The target is a bacterial phage head-tail adapter protein: MSVNRAMHPVTLQKKEKTRTASGAEKKVWKTIETIDAAIWKTNELLVTESLKYGDSSHTGLTHCKTIKSGLYRILDGDTRYQVIDVNTESRLTNLLLKAVDTDV

The starting design is a 76-residue minibinder: SKKSEKLVKEGLRNVDFLLSSIKKLSEKDKEKIMKKFEKKFLKLAKEEENEDIEDKFDDITIEGYEEVNKILKKNQ

In silico complex, binder last:
Amino acid sequence: MSVNRAMHPVTLQKKEKTRTASGAEKKVWKTIETIDAAIWKTNELLVTESLKYGDSSHTGLTHCKTIKSGLYRILDGDTRYQVIDVNTESRLTNLLLKAVDTDV
Amino acid sequence: SKKSEKLVKEGLRNVDFLLSSIKKLSEKDKEKIMKKFEKKFLKLAKEEENEDIEDKFDDITIEGYEEVNKILKKNQ
Repeated sequence: MSVNRAMHPVTLQKKEKTRTASGAEKKVWKTIETIDAAIWKTNELLVTESLKYGDSSHTGLTHCKTIKSGLYRILDGDTRYQVIDVNTESRLTNLLLKAVDTDV
Repeated sequence: SKKSEKLVKEGLRNVDFLLSSIKKLSEKDKEKIMKKFEKKFLKLAKEEENEDIEDKFDDITIEGYEEVNKILKKNQ
């Protein structure tokens, strides 16, 4: 059975600095690529920084090896995921994700 | 084979990362789950040459994630 059966396309974005016409810096989300990922809502996750932003809510797997925590997010339909932690030393890249509300 | 040994090691890292991220599983439960998937990975590694072995290792990893998430839903 192919692992691709459990994976679906999602959008990978990276937070990058850009400059306004006045020369001020601002941060924007730039789409980098579409990747295949499997994502599960995972109860009772432990996240070291969760005390400030709440617990992580999801785990994921992908073949993509370029994702890094802190600078990347994933768009899956209407859901946005902050990438809290990543492990690329495994066969599949492990993702620890936090769903975030895009209206706030 | 050396390829198969690497796949077992890397597959176990996938499961270990998930289990290490969960606060409501006991160390005994985590160890039991790790041993179960280690056995599955090792059994696959001992099969004769298999053109799809990487995909089969990845399928076992996906099964591991699904099983753990199912366990957590039952425990609420």

The site lies across the target's strands and neighbouring loops. It offers a largely nonpolar patch around W40, T59 and L61, a polar stretch at D85, N87 and N94, and a loop running from E89 to L92. Binder helix 1 follows the polar stretch, helix 3 covers the patch, and both reach the loop. Nothing here is measured: the structures and all effects on binding are a model's predictions. Each mutant is compared with the parent, meaning the best design so far.

We begin with F17->W in helix 1, where the phenylalanine rests against target D85, N87 and N94. The mutation is expected to hurt. Tryptophan keeps the two asparagines but loses D85, and the binder shifts, giving up a backbone hydrogen bond to target L46. The larger ring probably fits this parent only by displacing the helix.

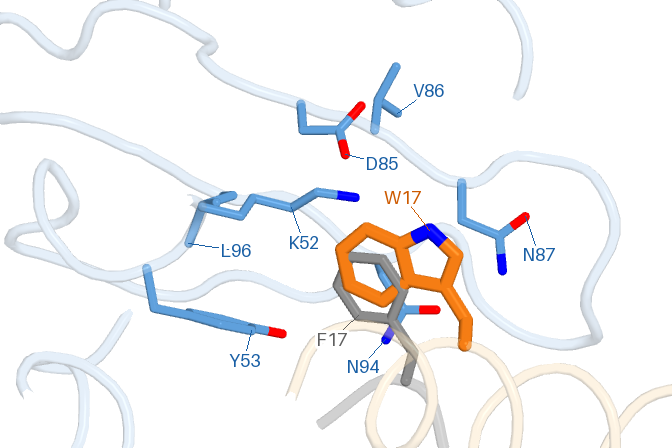
F17->W near target D85, N87 and N94, with the old side chain gray, the new one orange and target residues blue. Dashes in these pictures mark polar contacts in a single prediction; the description keeps to bonds found in a majority of the models.

E10->Y replaces a helix 1 glutamate that lies against target S90 and R91 and shares a backbone hydrogen bond with R91. This is predicted to be damaging. Tyrosine makes the same contacts, so they do not explain the result.

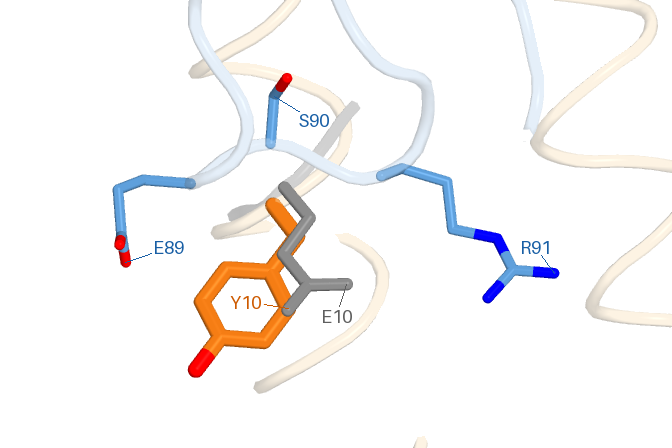
E10->Y beside target E89, S90 and R91.

In helix 3, I62->M alters a side chain nestled among target V3, A6, W40 and L61. The model predicts it to be tolerated, with no clear gain, so the parent stays. Methionine trades target A6 for M7 and A38, suggesting that this nonpolar patch accepts more than one shape.

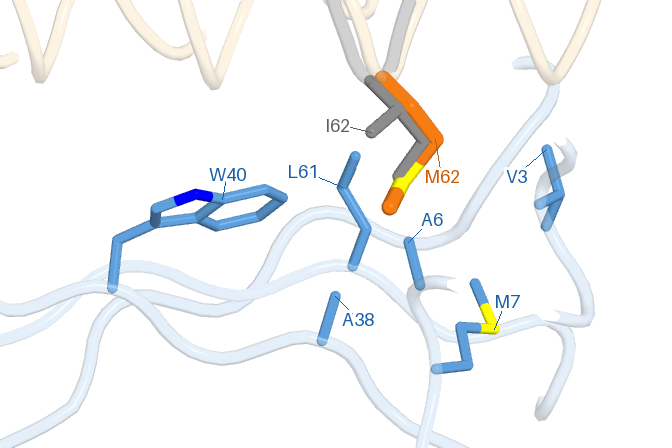
I62->M among target V3, A6, M7, A38, W40 and L61.

Further along that helix, N69->V removes an asparagine that touches target W40 and hydrogen-bonds to T42. The change is expected to help, and this mutant becomes the parent. Valine keeps only the W40 contact. A nonpolar side chain may suit the indole ring better than an amide does, although contacts between helix 1 and the target loop also rearrange.

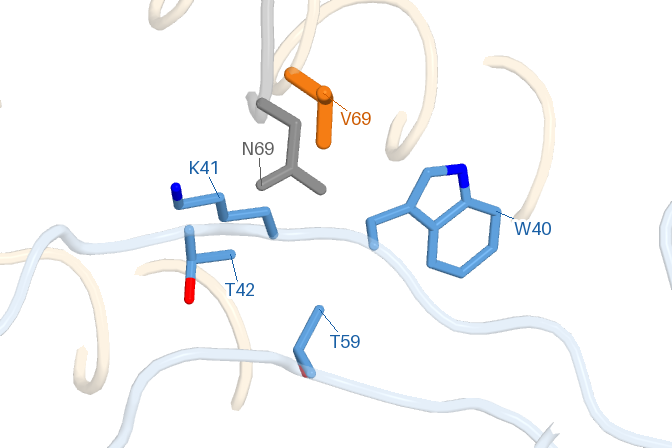
N69->V next to target W40 and T42.

E54->W and D55->I together replace two helix 3 acids: E54 lies against target R91, and D55 forms a salt bridge with it. The pair is predicted to be severely damaging. Tryptophan still meets R91, but isoleucine only grazes target N4, and the binder moves. Losing negative charge beside the arginine is a likely cause, though neither mutation is tested alone.

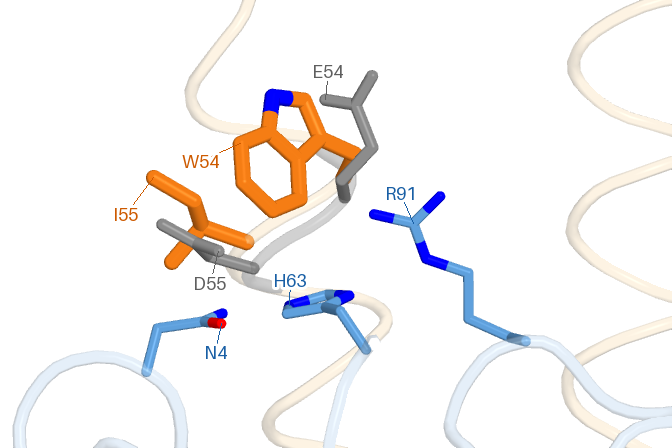
E54->W and D55->I near target N4, H63 and R91, with the old binder laid onto the new pose.

The next mutant combines D55->E, which lengthens the acid paired with target R91, and E63->Y, at a helix 3 position with no lasting target contact. It is expected to hurt badly. The binder shifts, E55 hydrogen-bonds to target S2 in place of the salt bridge, and Y63 merely brushes target M1. Side-chain length may matter as well as charge at position 55, but the tyrosine could share the blame.

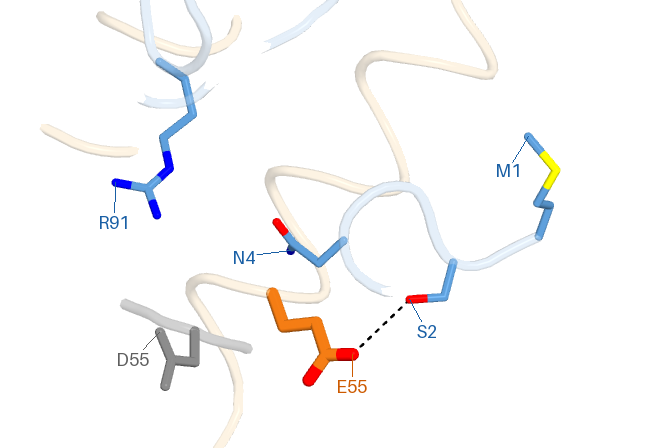
D55->E with target M1, S2, N4 and R91.

T61->V swaps a hydroxyl for a methyl on a helix 3 residue that leans on target L92. The prediction is that it hurts. Valine still touches L92, yet the binder repositions and its R13 loses a salt bridge to target E89. The cost may therefore arise away from the mutation itself.

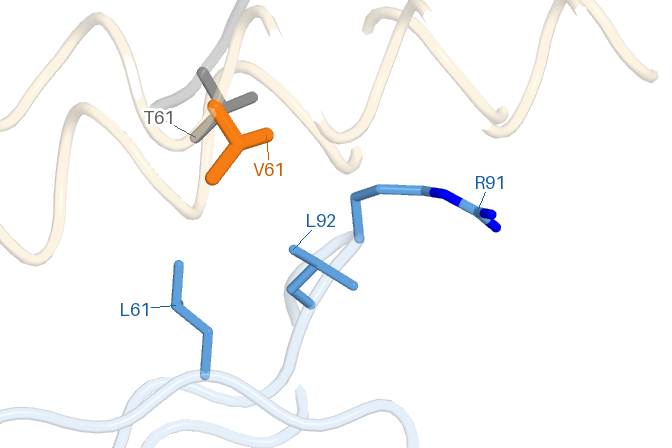
T61->V near target L61, R91 and L92, with the old binder superimposed on the new pose.

Now take I62->V with Y65->H, both in helix 3. In the parent, I62 contacts target V3, A6 and W40, while Y65 covers target W40, T59 and L61 and hydrogen-bonds to N94. The combination is predicted to be tolerated, and the parent is kept. Valine retains the isoleucine's partners and histidine loses only T59, which probably explains why so little changes.

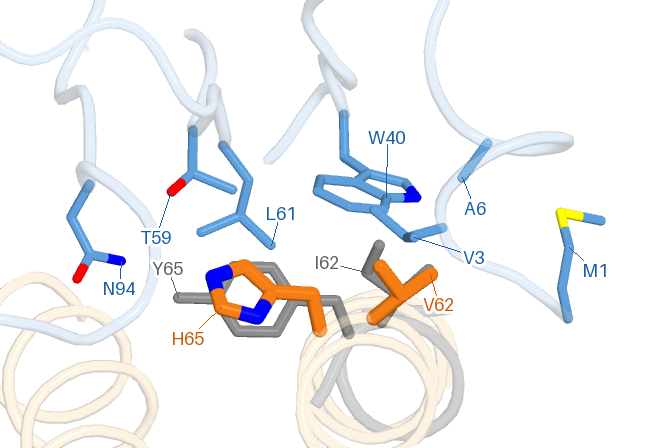
I62->V and Y65->H against target V3, A6, W40, T59, L61 and N94.

I53->A trims a helix 3 residue that has no consistent contact with the target. It is predicted to be damaging. Alanine has no such contact either, so the interface offers no direct explanation. The isoleucine may support the binder's own fold.

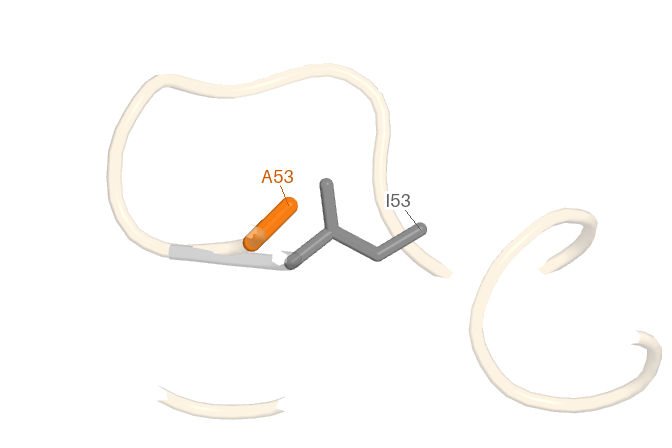
I53->A, with no target residue near enough to draw.

E10->R reverses a charge that sits against target S90, and the accompanying I22->L alters a binder loop residue touching target T42. Together they are expected to hurt greatly. Arginine contacts target S90 and R91 but comes close to the positive K65, while leucine leaves T42 and only skims target L46, E49 and S50. Charge repulsion, the altered loop or both could be behind the shift in pose.

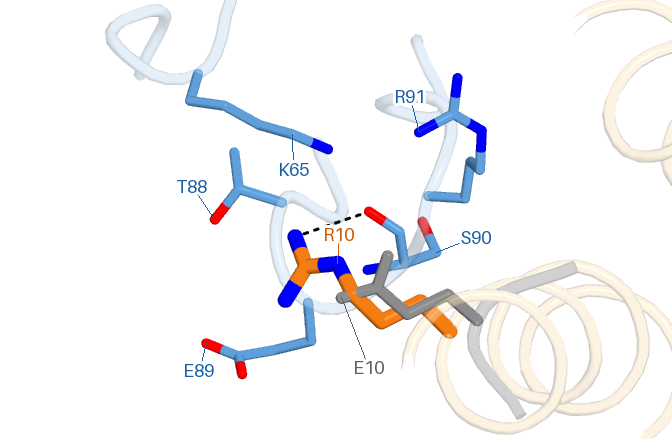
E10->R near target K65, S90 and R91.

D52->A and E54->G remove two acids where a binder loop enters helix 3. D52 has no regular partner on the target, whereas E54 lies along target R91. This mutant is expected to hurt. Alanine gains no contact, and glycine hardly reaches R91. The weakened contact, the lost charge and glycine's tendency to loosen helices are all plausible causes.

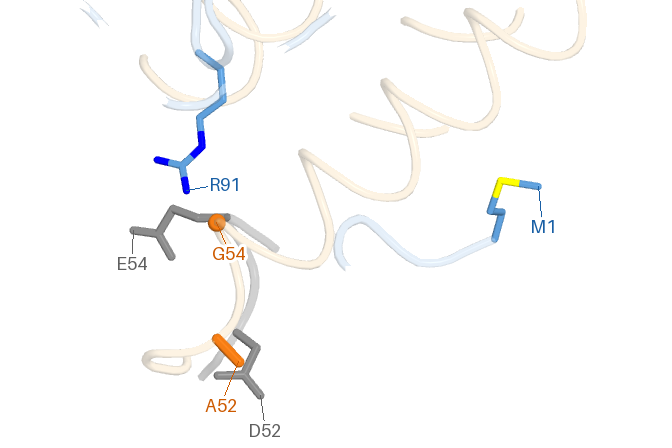
E54->G and D52->A with target M1 and R91.

Back in helix 1, N14->D is paired with F17->W. N14 hydrogen-bonds to target N94 and the backbone of L92, and F17 spans target D85, N87, N94, L95 and L96. The predicted damage is large. In a shifted pose, aspartate bonds to target S90 and N94 but not L92, and tryptophan exchanges target D85 and L95 for K52. Aspartate lacks the amide's hydrogen-bond donor, which may matter, but its effect cannot be separated from the tryptophan's.

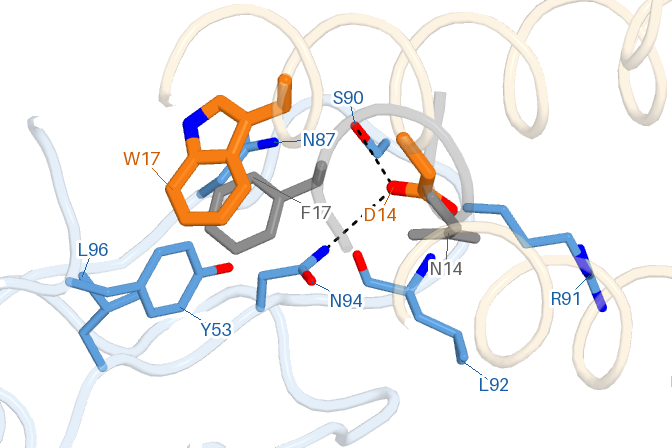
F17->W and N14->D among target N87, S90, L92, N94 and L96.

Consider S21->R together with T61->V. S21, at the end of helix 1, hydrogen-bonds through its backbone to target N43, and T61 touches target L92. This mutant is predicted to be advantageous, and both mutations pass into the new parent. Arginine forms a salt bridge with target D85, lies against L46 and L96, and makes a backbone hydrogen bond with L46; valine stays on L92. Since T61->V alone is unfavourable, the gain probably comes from arginine, whose long stem can cover the leucines while its tip meets the acid.

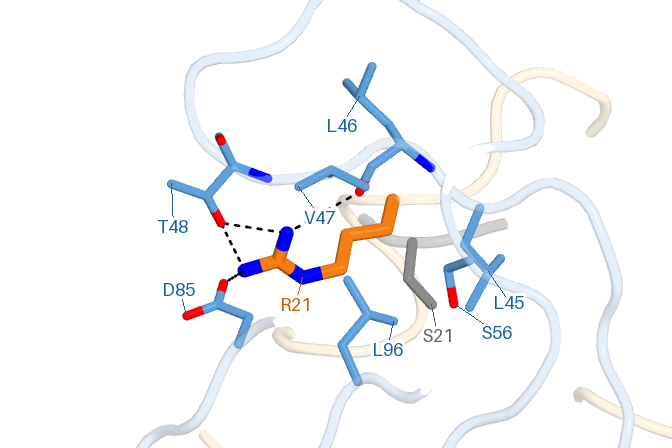
S21->R with target L46, D85 and L96.

F17->W now comes with R21->N. The phenylalanine sits on target D85, N87, N94 and L96, and the arginine links target L46, D85 and L96. These mutations are predicted to be highly damaging. Tryptophan loses L96, asparagine makes only glancing contact with target E49, L51 and D85, and the binder moves. A short, neutral side chain seems unable to do the arginine's job.

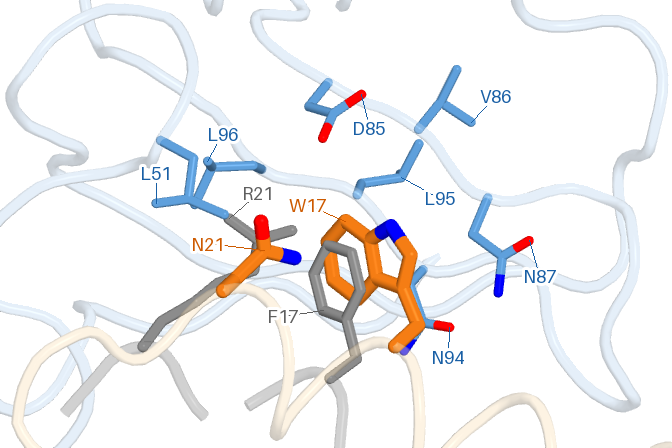
F17->W and R21->N near target L51, D85, N87, N94 and L96.

F17->W is then made alone in the same parent, replacing the ring on target D85, N87, N94 and L96. Here it is predicted to be tolerated, without displacing the parent. Tryptophan keeps those partners and adds target V86 and L95, so more contact need not mean a better design. The comparison points to R21->N as the source of the previous loss. Perhaps R21 steadies the pose against a ring that shifts the starting design.

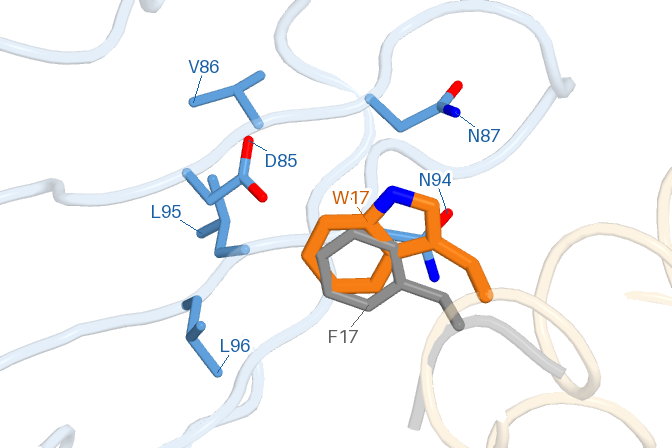
F17->W over target D85, V86, N87, N94, L95 and L96.

D59->N neutralizes a helix 3 residue that touches target S2 and hydrogen-bonds to the backbone of V3. Little change is expected, and the parent stands. Asparagine reproduces both interactions, suggesting that hydrogen bonding counts for more than charge here.

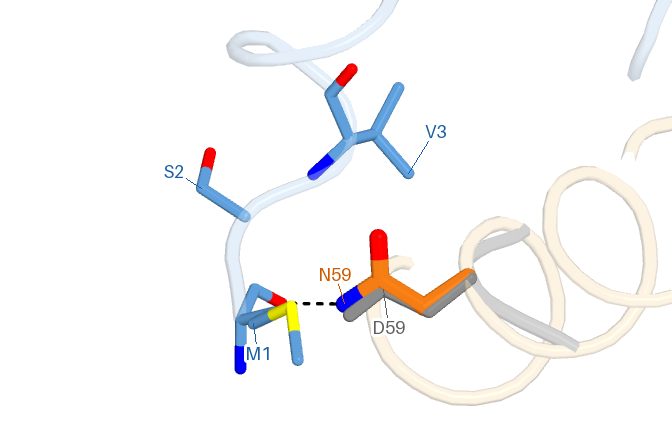
D59->N beside target M1, S2 and V3.

Another mutant joins F17->W, at the ring facing target D85, N87, N94 and L96, to K24->S, at a loop lysine with no persistent target contact in this parent. The pair is predicted to be tolerated and is not carried forward. Tryptophan adds target L95, serine stays free of the target, and binder R21 loses its hold on target L46. Gains and losses may roughly cancel.

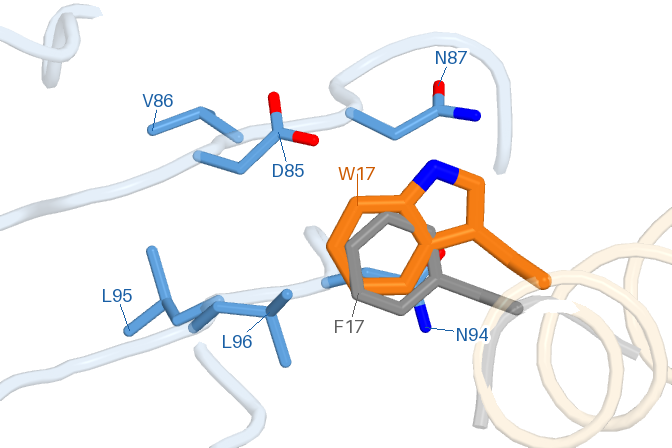
F17->W facing target D85, N87, N94, L95 and L96.

F57->H changes a helix 3 ring that does not reliably reach the target. Its predicted effect is neutral, leaving the parent in place. Histidine just brushes target R91, whose salt bridge with binder D55 gives way to one with E54. One neighbouring acid appears to compensate for the other.

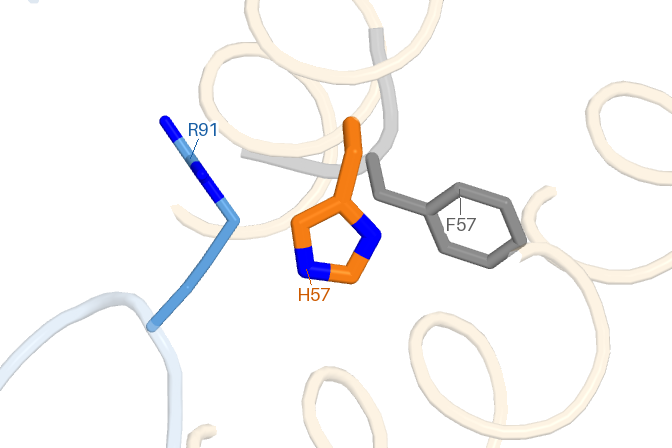
F57->H near target R91.

The best design carries N69->V, S21->R and T61->V. It is predicted to be far better than the start, with a confidently modelled interface: SKKSEKLVKEGLRNVDFLLSRIKKLSEKDKEKIMKKFEKKFLKLAKEEENEDIEDKFDDIVIEGYEEVVKILKKNQ

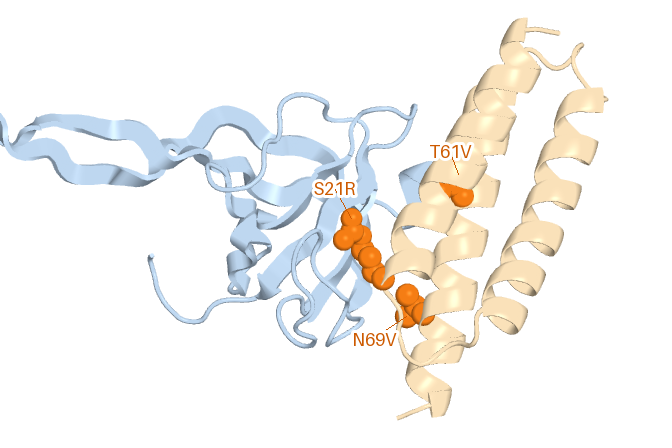
The final complex, with the target pale blue, the binder pale orange and the side chains that differ from the start as orange spheres.

What does this target want from a binder? On helix 1, the predictions favor a long, positive side chain at position 21, reaching target D85 while lying against L46 and L96. They favor keeping glutamate at 10 and the amide at 14, which bonds to target L92 and N94. Phenylalanine is sufficient at 17; tryptophan brings no gain and is tolerated only in the designs that contain R21.

On helix 3, they favor nonpolar side chains at 62 and 69 around target W40, a ring at 65 that can hydrogen-bond to target N94, and a hydrogen-bonding group at 59. Binder E54, D55 and D58 surround target R91 with negative charge, although D58 is never varied. Valine at 61 is carried along with no evidence of a benefit of its own.

The predictions argue against stripping the acids around target R91, shortening binder R21, or trimming binder I53 just because it lies outside the interface. Positive charge at binder position 10 and an acid at 14 also look risky, though both warnings rest on paired mutations.